Researcher: The target is a phage tail assembly protein from Arcobacteraceae, possibly a single domain of it: MNSKNKKTVAYLGDQKLELSTPLKIGGKDITEIVIKEPKVKDLKAVSHIKDDLEQTITLIANKSGFTIDEVEDFPTHIYMKLQELVKPFLS

The starting binder is an antibody Fv, numbered sequentially along each chain: VH: QVQLQQSGAELVRPGTSVKVSCKASGYSITDGLMQWIKQRPGQGLEWIGVIFPDLDLIDYNANFKGKATLTADKSSSIVYMQLSSLTSDDSAVYFCAREVNYGSVISYYWGQGTTLTVSS VL: DVVMTQTPLSLPVSLGDQASISCSSSQSIKEFLSFNSLHWYLQKPGQSPKLLIYKISKRQSGVPDRFSGSGSGTYFTLKISRVEAEDLGVYFCSQTDQMSWTFGGGTKLEIK

Predicted complex (target, then binder):
Amino acid sequence: MNSKNKKTVAYLGDQKLELSTPLKIGGKDITEIVIKEPKVKDLKAVSHIKDDLEQTITLIANKSGFTIDEVEDFPTHIYMKLQELVKPFLS
Amino acid sequence: QVQLQQSGAELVRPGTSVKVSCKASGYSITDGLMQWIKQRPGQGLEWIGVIFPDLDLIDYNANFKGKATLTADKSSSIVYMQLSSLTSDDSAVYFCAREVNYGSVISYYWGQGTTLTVSS
Amino acid sequence: DVVMTQTPLSLPVSLGDQASISCSSSQSIKEFLSFNSLHWYLQKPGQSPKLLIYKISKRQSGVPDRFSGSGSGTYFTLKISRVEAEDLGVYFCSQTDQMSWTFGGGTKLEIK
Repeated sequence: MNSKNKKTVAYLGDQKLELSTPLKIGGKDITEIVIKEPKVKDLKAVSHIKDDLEQTITLIANKSGFTIDEVEDFPTHIYMKLQELVKPFLS
Repeated sequence: QVQLQQSGAELVRPGTSVKVSCKASGYSITDGLMQWIKQRPGQGLEWIGVIFPDLDLIDYNANFKGKATLTADKSSSIVYMQLSSLTSDDSAVYFCAREVNYGSVISYYWGQGTTLTVSS
Repeated sequence: DVVMTQTPLSLPVSLGDQASISCSSSQSIKEFLSFNSLHWYLQKPGQSPKLLIYKISKRQSGVPDRFSGSGSGTYFTLKISRVEAEDLGVYFCSQTDQMSWTFGGGTKLEIK
């Protein structure tokens, strides 16, 4: 039995979502989305946004290289997966 | 409409295992979190763990590591919870729940519950 | 691990009374990006819990405005301004921390 379960070790650097069905963005087929690990400055950059959904969309856009408009057009099931990938960064 | 239909009540002997199912309709289980919660008679709610099938994300309350095992059948849209080495302390109602959390909008959908009775 | 403590365990009321239920956590609850927060549920006999209040003070769709939530840090309160018969049952607070959930022990709202 592993006797050491440390709940604080959750970050593995950048997070990647592989897409089984490519997304079409700007005439390109996107097969993966990479969310770069945020730094404190990245969290500070979104801290003024009052709407929680807008705040999270903006953080994802800033760390994935997609625009806010592009992230807002993601299918919701893709967005939900990205949201879960961001959570370990925020604990 | 999102609906979670759980398998029926179980009456089992101590030391055995049981597998409870949660069938999702109105969405794909690959698209979100599925939580499992225990409620003993006259007691509160206790979180067991969570599974996100498409991310291969599974996490457990420390109290349930080794007791509960979460799996999914993506093609049939069913999540399973297996409980092992059953004792009378495992007698409870078990719920599955779907979390939909967009930050500003949060919804939870709960199954009807599965009653487990462990009796010698 | 976070411990959620609810008081009172039983709250007898007459219909039309105000009711107040408290929940305290062993660790401060600080919301950031909506992933760590406190919620309130109502469970009626033989039913699964139903979400009433999420993110401390936001009412779920269909929840009457006589329900209000407030609090910060380690102390949170659910208030019912005028108790109606459909409000009777067991109330739970819950805390989410990333994906994990922690529940309070429950408060039974019942007729005197």

Where does it sit?

Modeller: On a largely helical surface. The heavy chain meets target Lys81 and Glu84, and its CDR-H3 loop reaches Leu53, Tyr79 and Met80. The light chain covers target Asp52, Gln55, Lys87 and Leu90. All structures and affinity changes here are predictions, with no measurements behind them.

Researcher: What do heavy-chain Asn101→Ile and light-chain Gln98→Ser do together?

Modeller: They are expected to enhance affinity, and this variant becomes the current lead. Ile101 keeps the backbone hydrogen bond to target Gln83 and adds packing against it. In CDR-L3, Gln98 bonds to the backbone of target Lys87; the smaller Ser98 also bonds to that of Ser91 and nestles against Lys87 and Leu90. The pose shifts too, and neither mutation can take sole credit.

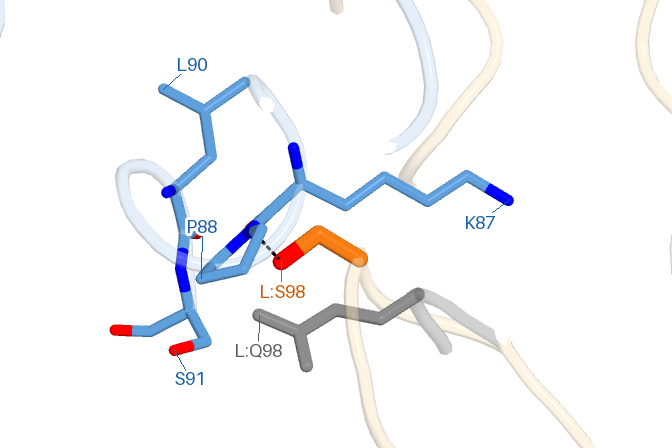
Light-chain Gln98→Ser near Lys87, Leu90 and Ser91, with the old side chain gray, the new one orange and target residues blue. The close-ups each come from a single predicted structure, whose polar contacts are dashed; the text follows the consensus of the predictions, so the two can differ.

Researcher: What about heavy-chain Tyr102→Leu with light-chain Leu33→Gln?

Modeller: That pair is expected to reduce affinity sharply. In the current lead, Tyr102 rests on target Thr76 and Met80, while Leu33, in CDR-L1, lies against Gln55 and Thr56. The variant has no reliable docked structure. Losing an aromatic ring or making a nonpolar contact polar could each be responsible.

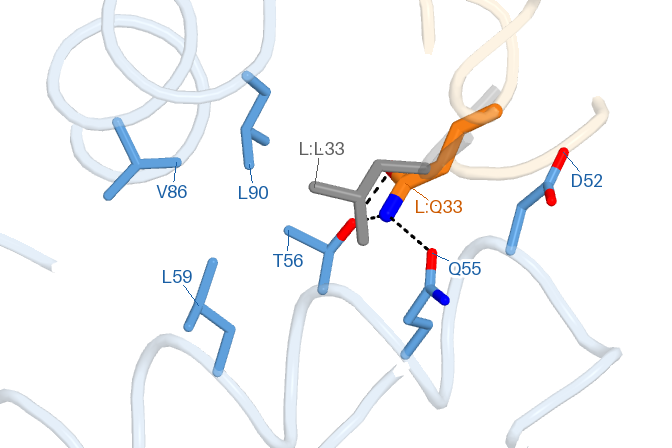
Light-chain Leu33→Gln, with target Gln55, Thr56, Leu59 and Leu90.

Researcher: And light-chain Ser34→Asp?

Modeller: It is expected to reduce affinity. Ser34 hydrogen-bonds to target Asp52, whereas Asp34 puts a negative charge beside it. The pose moves, bringing light-chain Glu31 near Asp52 as well. Repulsion probably outweighs the new hydrogen bonds to target Thr56 and Gln83.

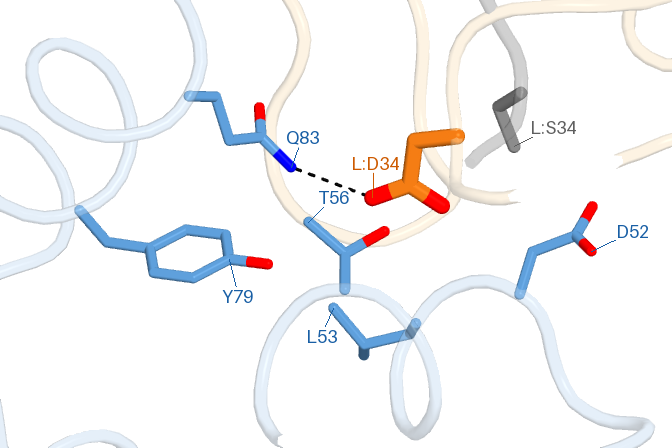
Light-chain Ser34→Asp, with target Asp52, Thr56 and Gln83.

Researcher: How does light-chain Ser98→Phe fare?

Modeller: Reduced affinity is expected. The ring touches target Leu90 and Ser91 but cannot make serine's hydrogen bonds to the target backbone, and neighboring light-chain Met99 loses contact with Lys87. This spot seems to suit a small hydrogen-bond donor more than nonpolar bulk.

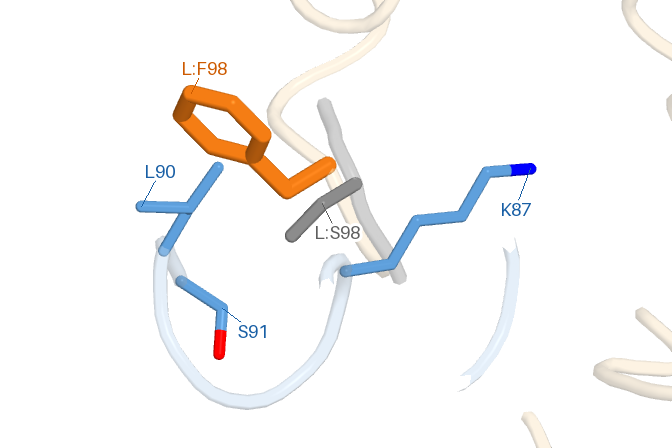
Light-chain Ser98→Phe, with target Lys87, Leu90 and Ser91.

Researcher: Suppose we combine heavy-chain Ile101→Leu and light-chain Phe35→Tyr.

Modeller: The combination is expected to reduce affinity. Leu101 retains the backbone bond to target Gln83 but not the packing. Tyr35 still lies on target Lys87 and Leu90, but trades packing on Gln83 for a hydrogen bond to its backbone, and the pose shifts. A looser fit around Gln83 may be the cost, through either mutation.

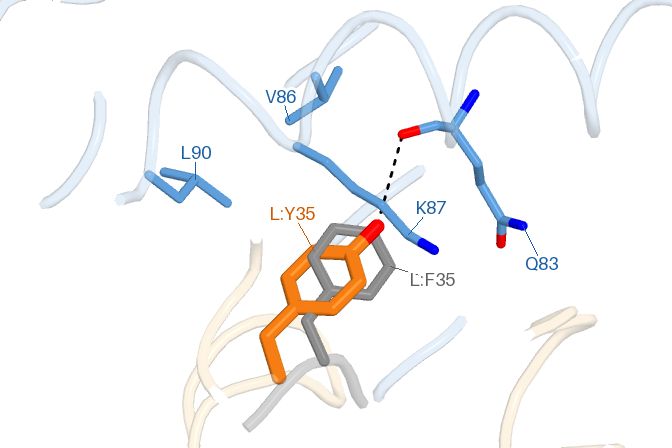
Light-chain Phe35→Tyr, with target Gln83, Lys87 and Leu90.

Researcher: What happens with heavy-chain Thr30→Asp and light-chain Phe32→Met?

Modeller: We expect them to reduce affinity. Heavy-chain position 30 only grazes target Lys81 with either side chain. Phe32 spreads across target Leu43, Val46, Gln55 and Leu90, while the flexible Met32 merely brushes Leu43. Uncovering that mostly hydrophobic patch is the likelier cause, though the mutations are not separated.

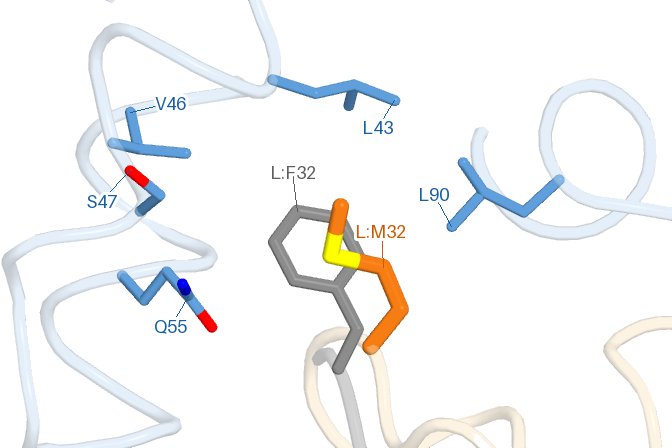
Light-chain Phe32→Met, with target Leu43, Val46, Gln55 and Leu90.

Researcher: And heavy-chain Asp31→Arg, in CDR-H1?

Modeller: The charge reversal is expected to reduce affinity. Asp31 forms a salt bridge with target Lys81; Arg31 cannot, and lies against His77 instead. Heavy-chain Asp54 picks up a bridge to Lys81, apparently without making up the loss.

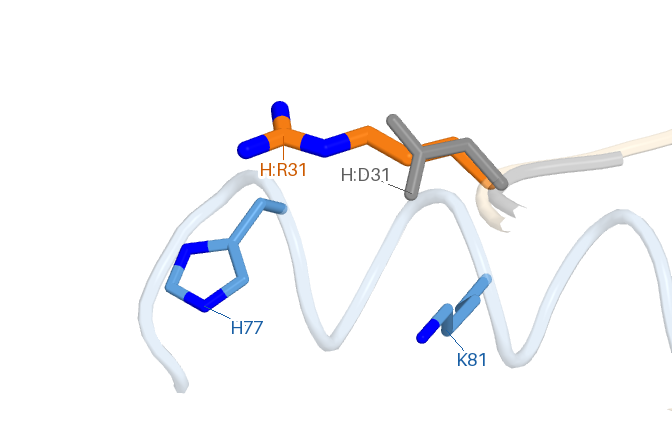
Heavy-chain Asp31→Arg, with target His77 and Lys81.

Researcher: What of heavy-chain Leu33→Asp together with light-chain Ser98→Phe?

Modeller: They are expected to reduce affinity greatly. Heavy-chain Leu33 leans on target Lys87 and bonds through its backbone to Glu84, while Ser98 holds the target backbone nearby. No dependable pose emerges for the variant. Phe98 alone costs less, which suggests that Asp33 adds to the damage, perhaps by placing an acid near Glu84.

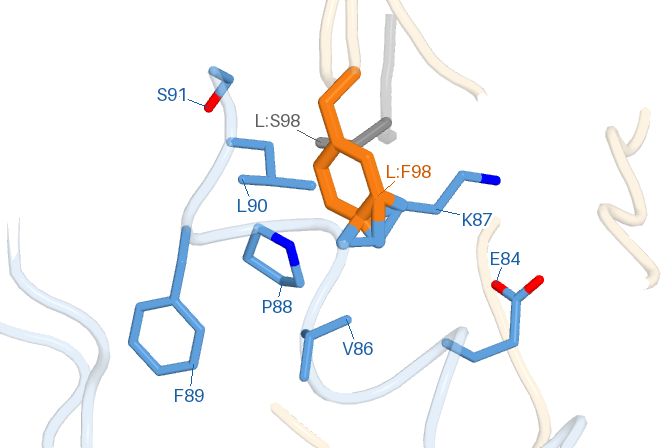
Light-chain Ser98→Phe, with target Lys87, Leu90 and Ser91.

Researcher: How about heavy-chain Gly103→Leu?

Modeller: This one is expected to enhance affinity, and it joins the current lead. Gly103, in CDR-H3, hardly reaches target Asp52 and Leu53. Leucine supplies a side chain that packs against Leu53 and Tyr79, plausibly burying hydrophobic surface that glycine leaves open. Heavy-chain Ser104 also gains a hydrogen bond to target Asp52, and light-chain Leu33 reaches Leu59.

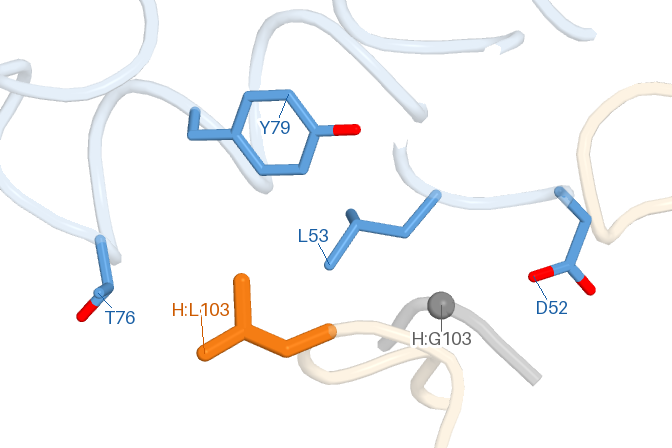
Heavy-chain Gly103→Leu, with target Asp52, Leu53 and Tyr79.

Researcher: And heavy-chain Asp59→Pro, in CDR-H2?

Modeller: It is expected to reduce affinity severely. Asp59 has no stable contact with the target, yet the variant yields no trustworthy pose, so contacts do not explain this. Proline restricts the backbone and lacks an amide hydrogen, which might distort the antibody locally.

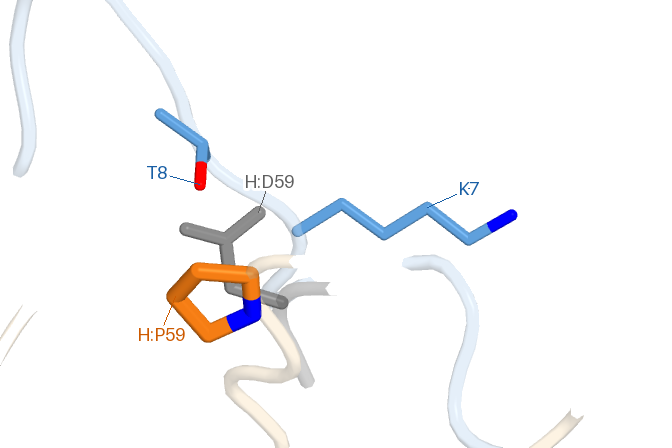
Heavy-chain Asp59→Pro, with target Lys7 and Thr8.

Researcher: What do heavy-chain Ser104→Lys and Tyr108→Phe give?

Modeller: Enhanced affinity is expected, and both enter the current lead. Ser104 hydrogen-bonds to target Asp52, whereas Lys104 forms a salt bridge with Asp51 and packs along Leu53. Lysine's nonpolar stem and charged tip suit that mixed surface. Heavy-chain position 108 has no lasting target contact either way, so Lys104 is the likelier contributor, though it is not isolated. The gain comes despite light-chain Glu31 approaching target Asp52.

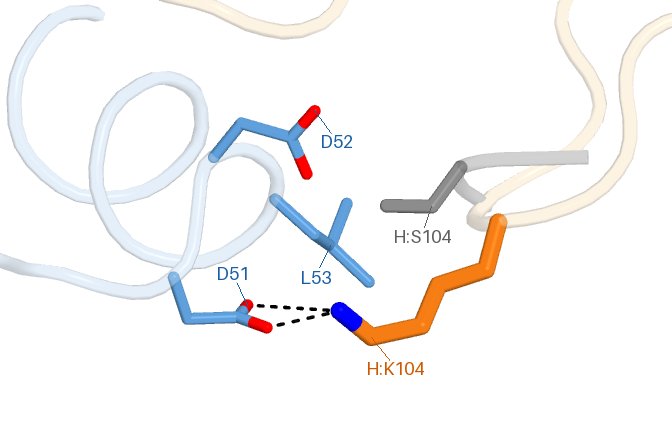
Heavy-chain Ser104→Lys, with target Asp51, Asp52 and Leu53.

Researcher: What does heavy-chain Leu55→Ala do?

Modeller: The shorter side chain is expected to reduce affinity. Leu55, in CDR-H2, sits against target Leu85, but alanine falls short and only skims Gln15. The lost leucine-to-leucine contact is the probable reason.

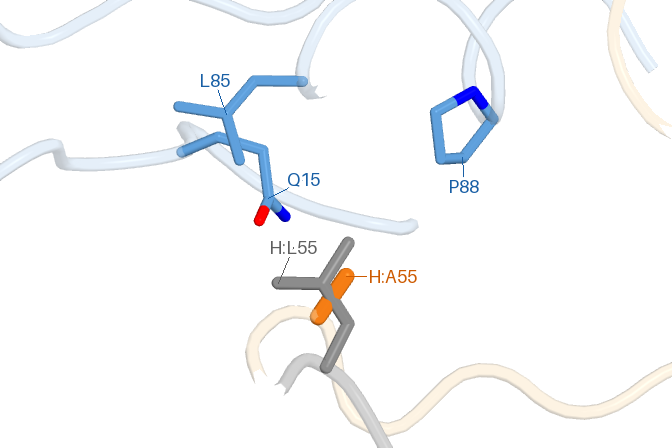
Heavy-chain Leu55→Ala, with target Gln15, Leu85 and Pro88.

Researcher: And heavy-chain Ile101→Gly with Tyr102→Phe?

Modeller: Together they are expected to reduce affinity substantially. Gly101 keeps the backbone bond to target Gln83 but has no side chain to pack there. Phe102 stays on Met80, like the tyrosine, and adds Thr76. Nearby, heavy-chain Glu99 loses its salt bridge to target Lys87, and heavy-chain Leu103 leaves Tyr79. Glycine may loosen the whole loop, although the missing tyrosine hydroxyl could also matter.

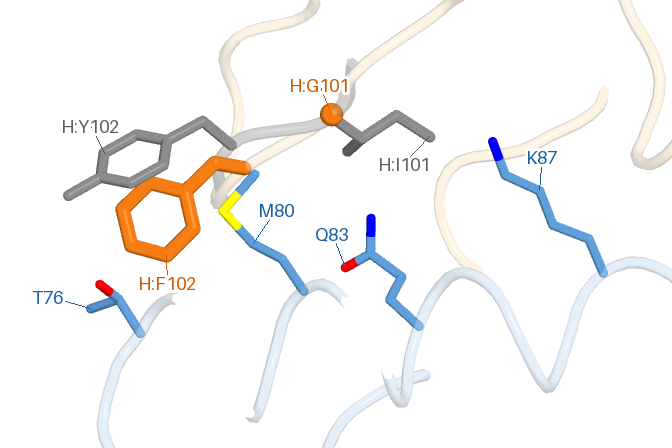
Heavy-chain Ile101→Gly and Tyr102→Phe, with target Thr76, Met80 and Gln83.

Researcher: How do light-chain Phe32→Leu and Phe35→Tyr compare with the current lead?

Modeller: They are expected to reduce affinity by a wide margin. Phe32 now covers target Val46, Ser47 and Gln55, whereas Leu32 scarcely meets Gln55. Tyr35 again swaps packing on Gln83 for a bond to its backbone. Between them, light-chain Ser34 loses its hydrogen bonds to target Asp52 and Thr56. CDR-L1 appears less firmly seated, though the blame cannot be divided.

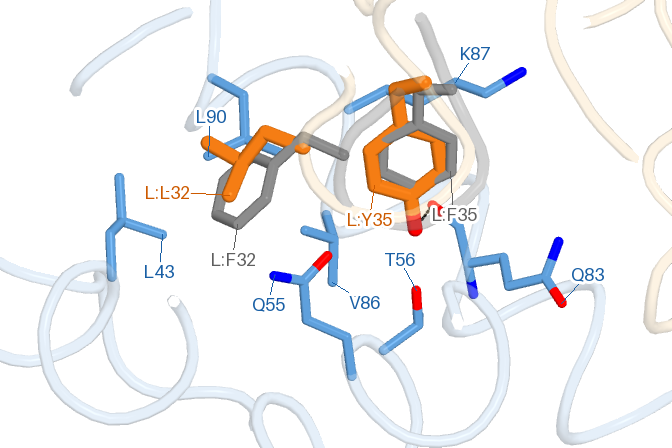
Light-chain Phe32→Leu and Phe35→Tyr, with target Gln55, Gln83, Lys87 and Leu90.

Researcher: What if heavy-chain Lys104→Ser and light-chain Ser98→Gln restore the starting residues?

Modeller: That is expected to reduce affinity markedly. Ser104 gives up the salt bridge to target Asp51 and makes only glancing contact with Asp52 and Leu53. Gln98 touches target Lys87 and Leu90 but lacks serine's hydrogen bond to the Lys87 backbone. This fits both earlier mutations being useful, without showing which matters more.

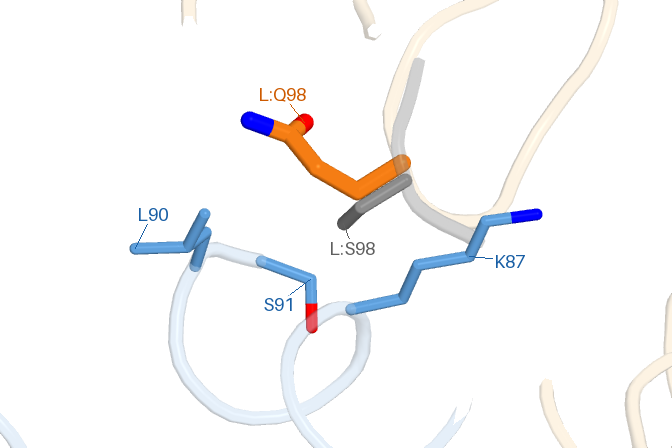
Light-chain Ser98→Gln, with target Lys87, Leu90 and Ser91.

Researcher: And heavy-chain Tyr102→Trp with light-chain Phe35→Gly?

Modeller: We expect these to reduce affinity steeply. In the current lead, Tyr102 lies on target Met80, and Phe35 spans Gln83, Val86, Lys87 and Leu90. The variant has no convincing placement. Glycine would leave a gap where the ring sits, and tryptophan may be too large for its spot; either could be the cause.

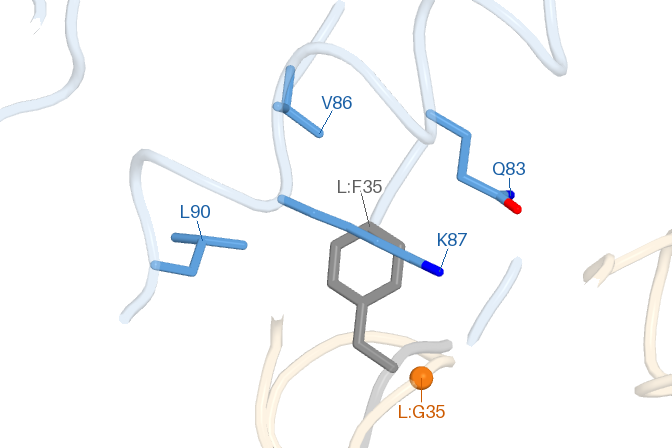
Light-chain Phe35→Gly, with target Gln83, Val86, Lys87 and Leu90.

Researcher: Which design comes out best overall?

Modeller: The one carrying heavy-chain Asn101→Ile, Gly103→Leu, Ser104→Lys and Tyr108→Phe, plus light-chain Gln98→Ser. These are expected to enhance affinity greatly over the start, though the modelled interface is only moderately certain. Its sequence is: VH: QVQLQQSGAELVRPGTSVKVSCKASGYSITDGLMQWIKQRPGQGLEWIGVIFPDLDLIDYNANFKGKATLTADKSSSIVYMQLSSLTSDDSAVYFCAREVIYLKVISFYWGQGTTLTVSS VL: DVVMTQTPLSLPVSLGDQASISCSSSQSIKEFLSFNSLHWYLQKPGQSPKLLIYKISKRQSGVPDRFSGSGSGTYFTLKISRVEAEDLGVYFCSQTDSMSWTFGGGTKLEIK

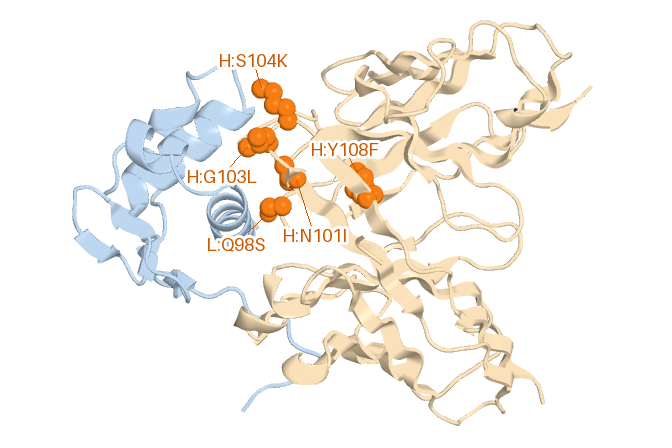
The whole final complex, with the target pale blue, the binder pale orange and side chains that differ from the start as orange spheres.

Researcher: So what does this target want from a binder?

Modeller: The predictions favor hydrophobic packing supported by matched charges. On the heavy chain, that means Leu103 against target Leu53 and Tyr79, Leu55 against Leu85, and probably Ile101 on Gln83 and Tyr102 on Met80. An acid at heavy-chain 31 suits target Lys81, and a lysine at 104 appears to suit Asp51.

On the light chain, they favor a small hydrogen-bond donor at 98, facing the target backbone at Lys87, and a neutral polar residue at 34. Phe32 near target Val46 and Gln55 and Phe35 across Gln83 to Leu90 look worth keeping, as does leucine at 33 on each chain, though these are only changed in pairs.

The predictions argue against an acid at light-chain 34 beside target Asp52, a positive charge at heavy-chain 31, a bulky ring at light-chain 98, proline at heavy-chain 59, and trimming the side chains that cover the target's hydrophobic patches.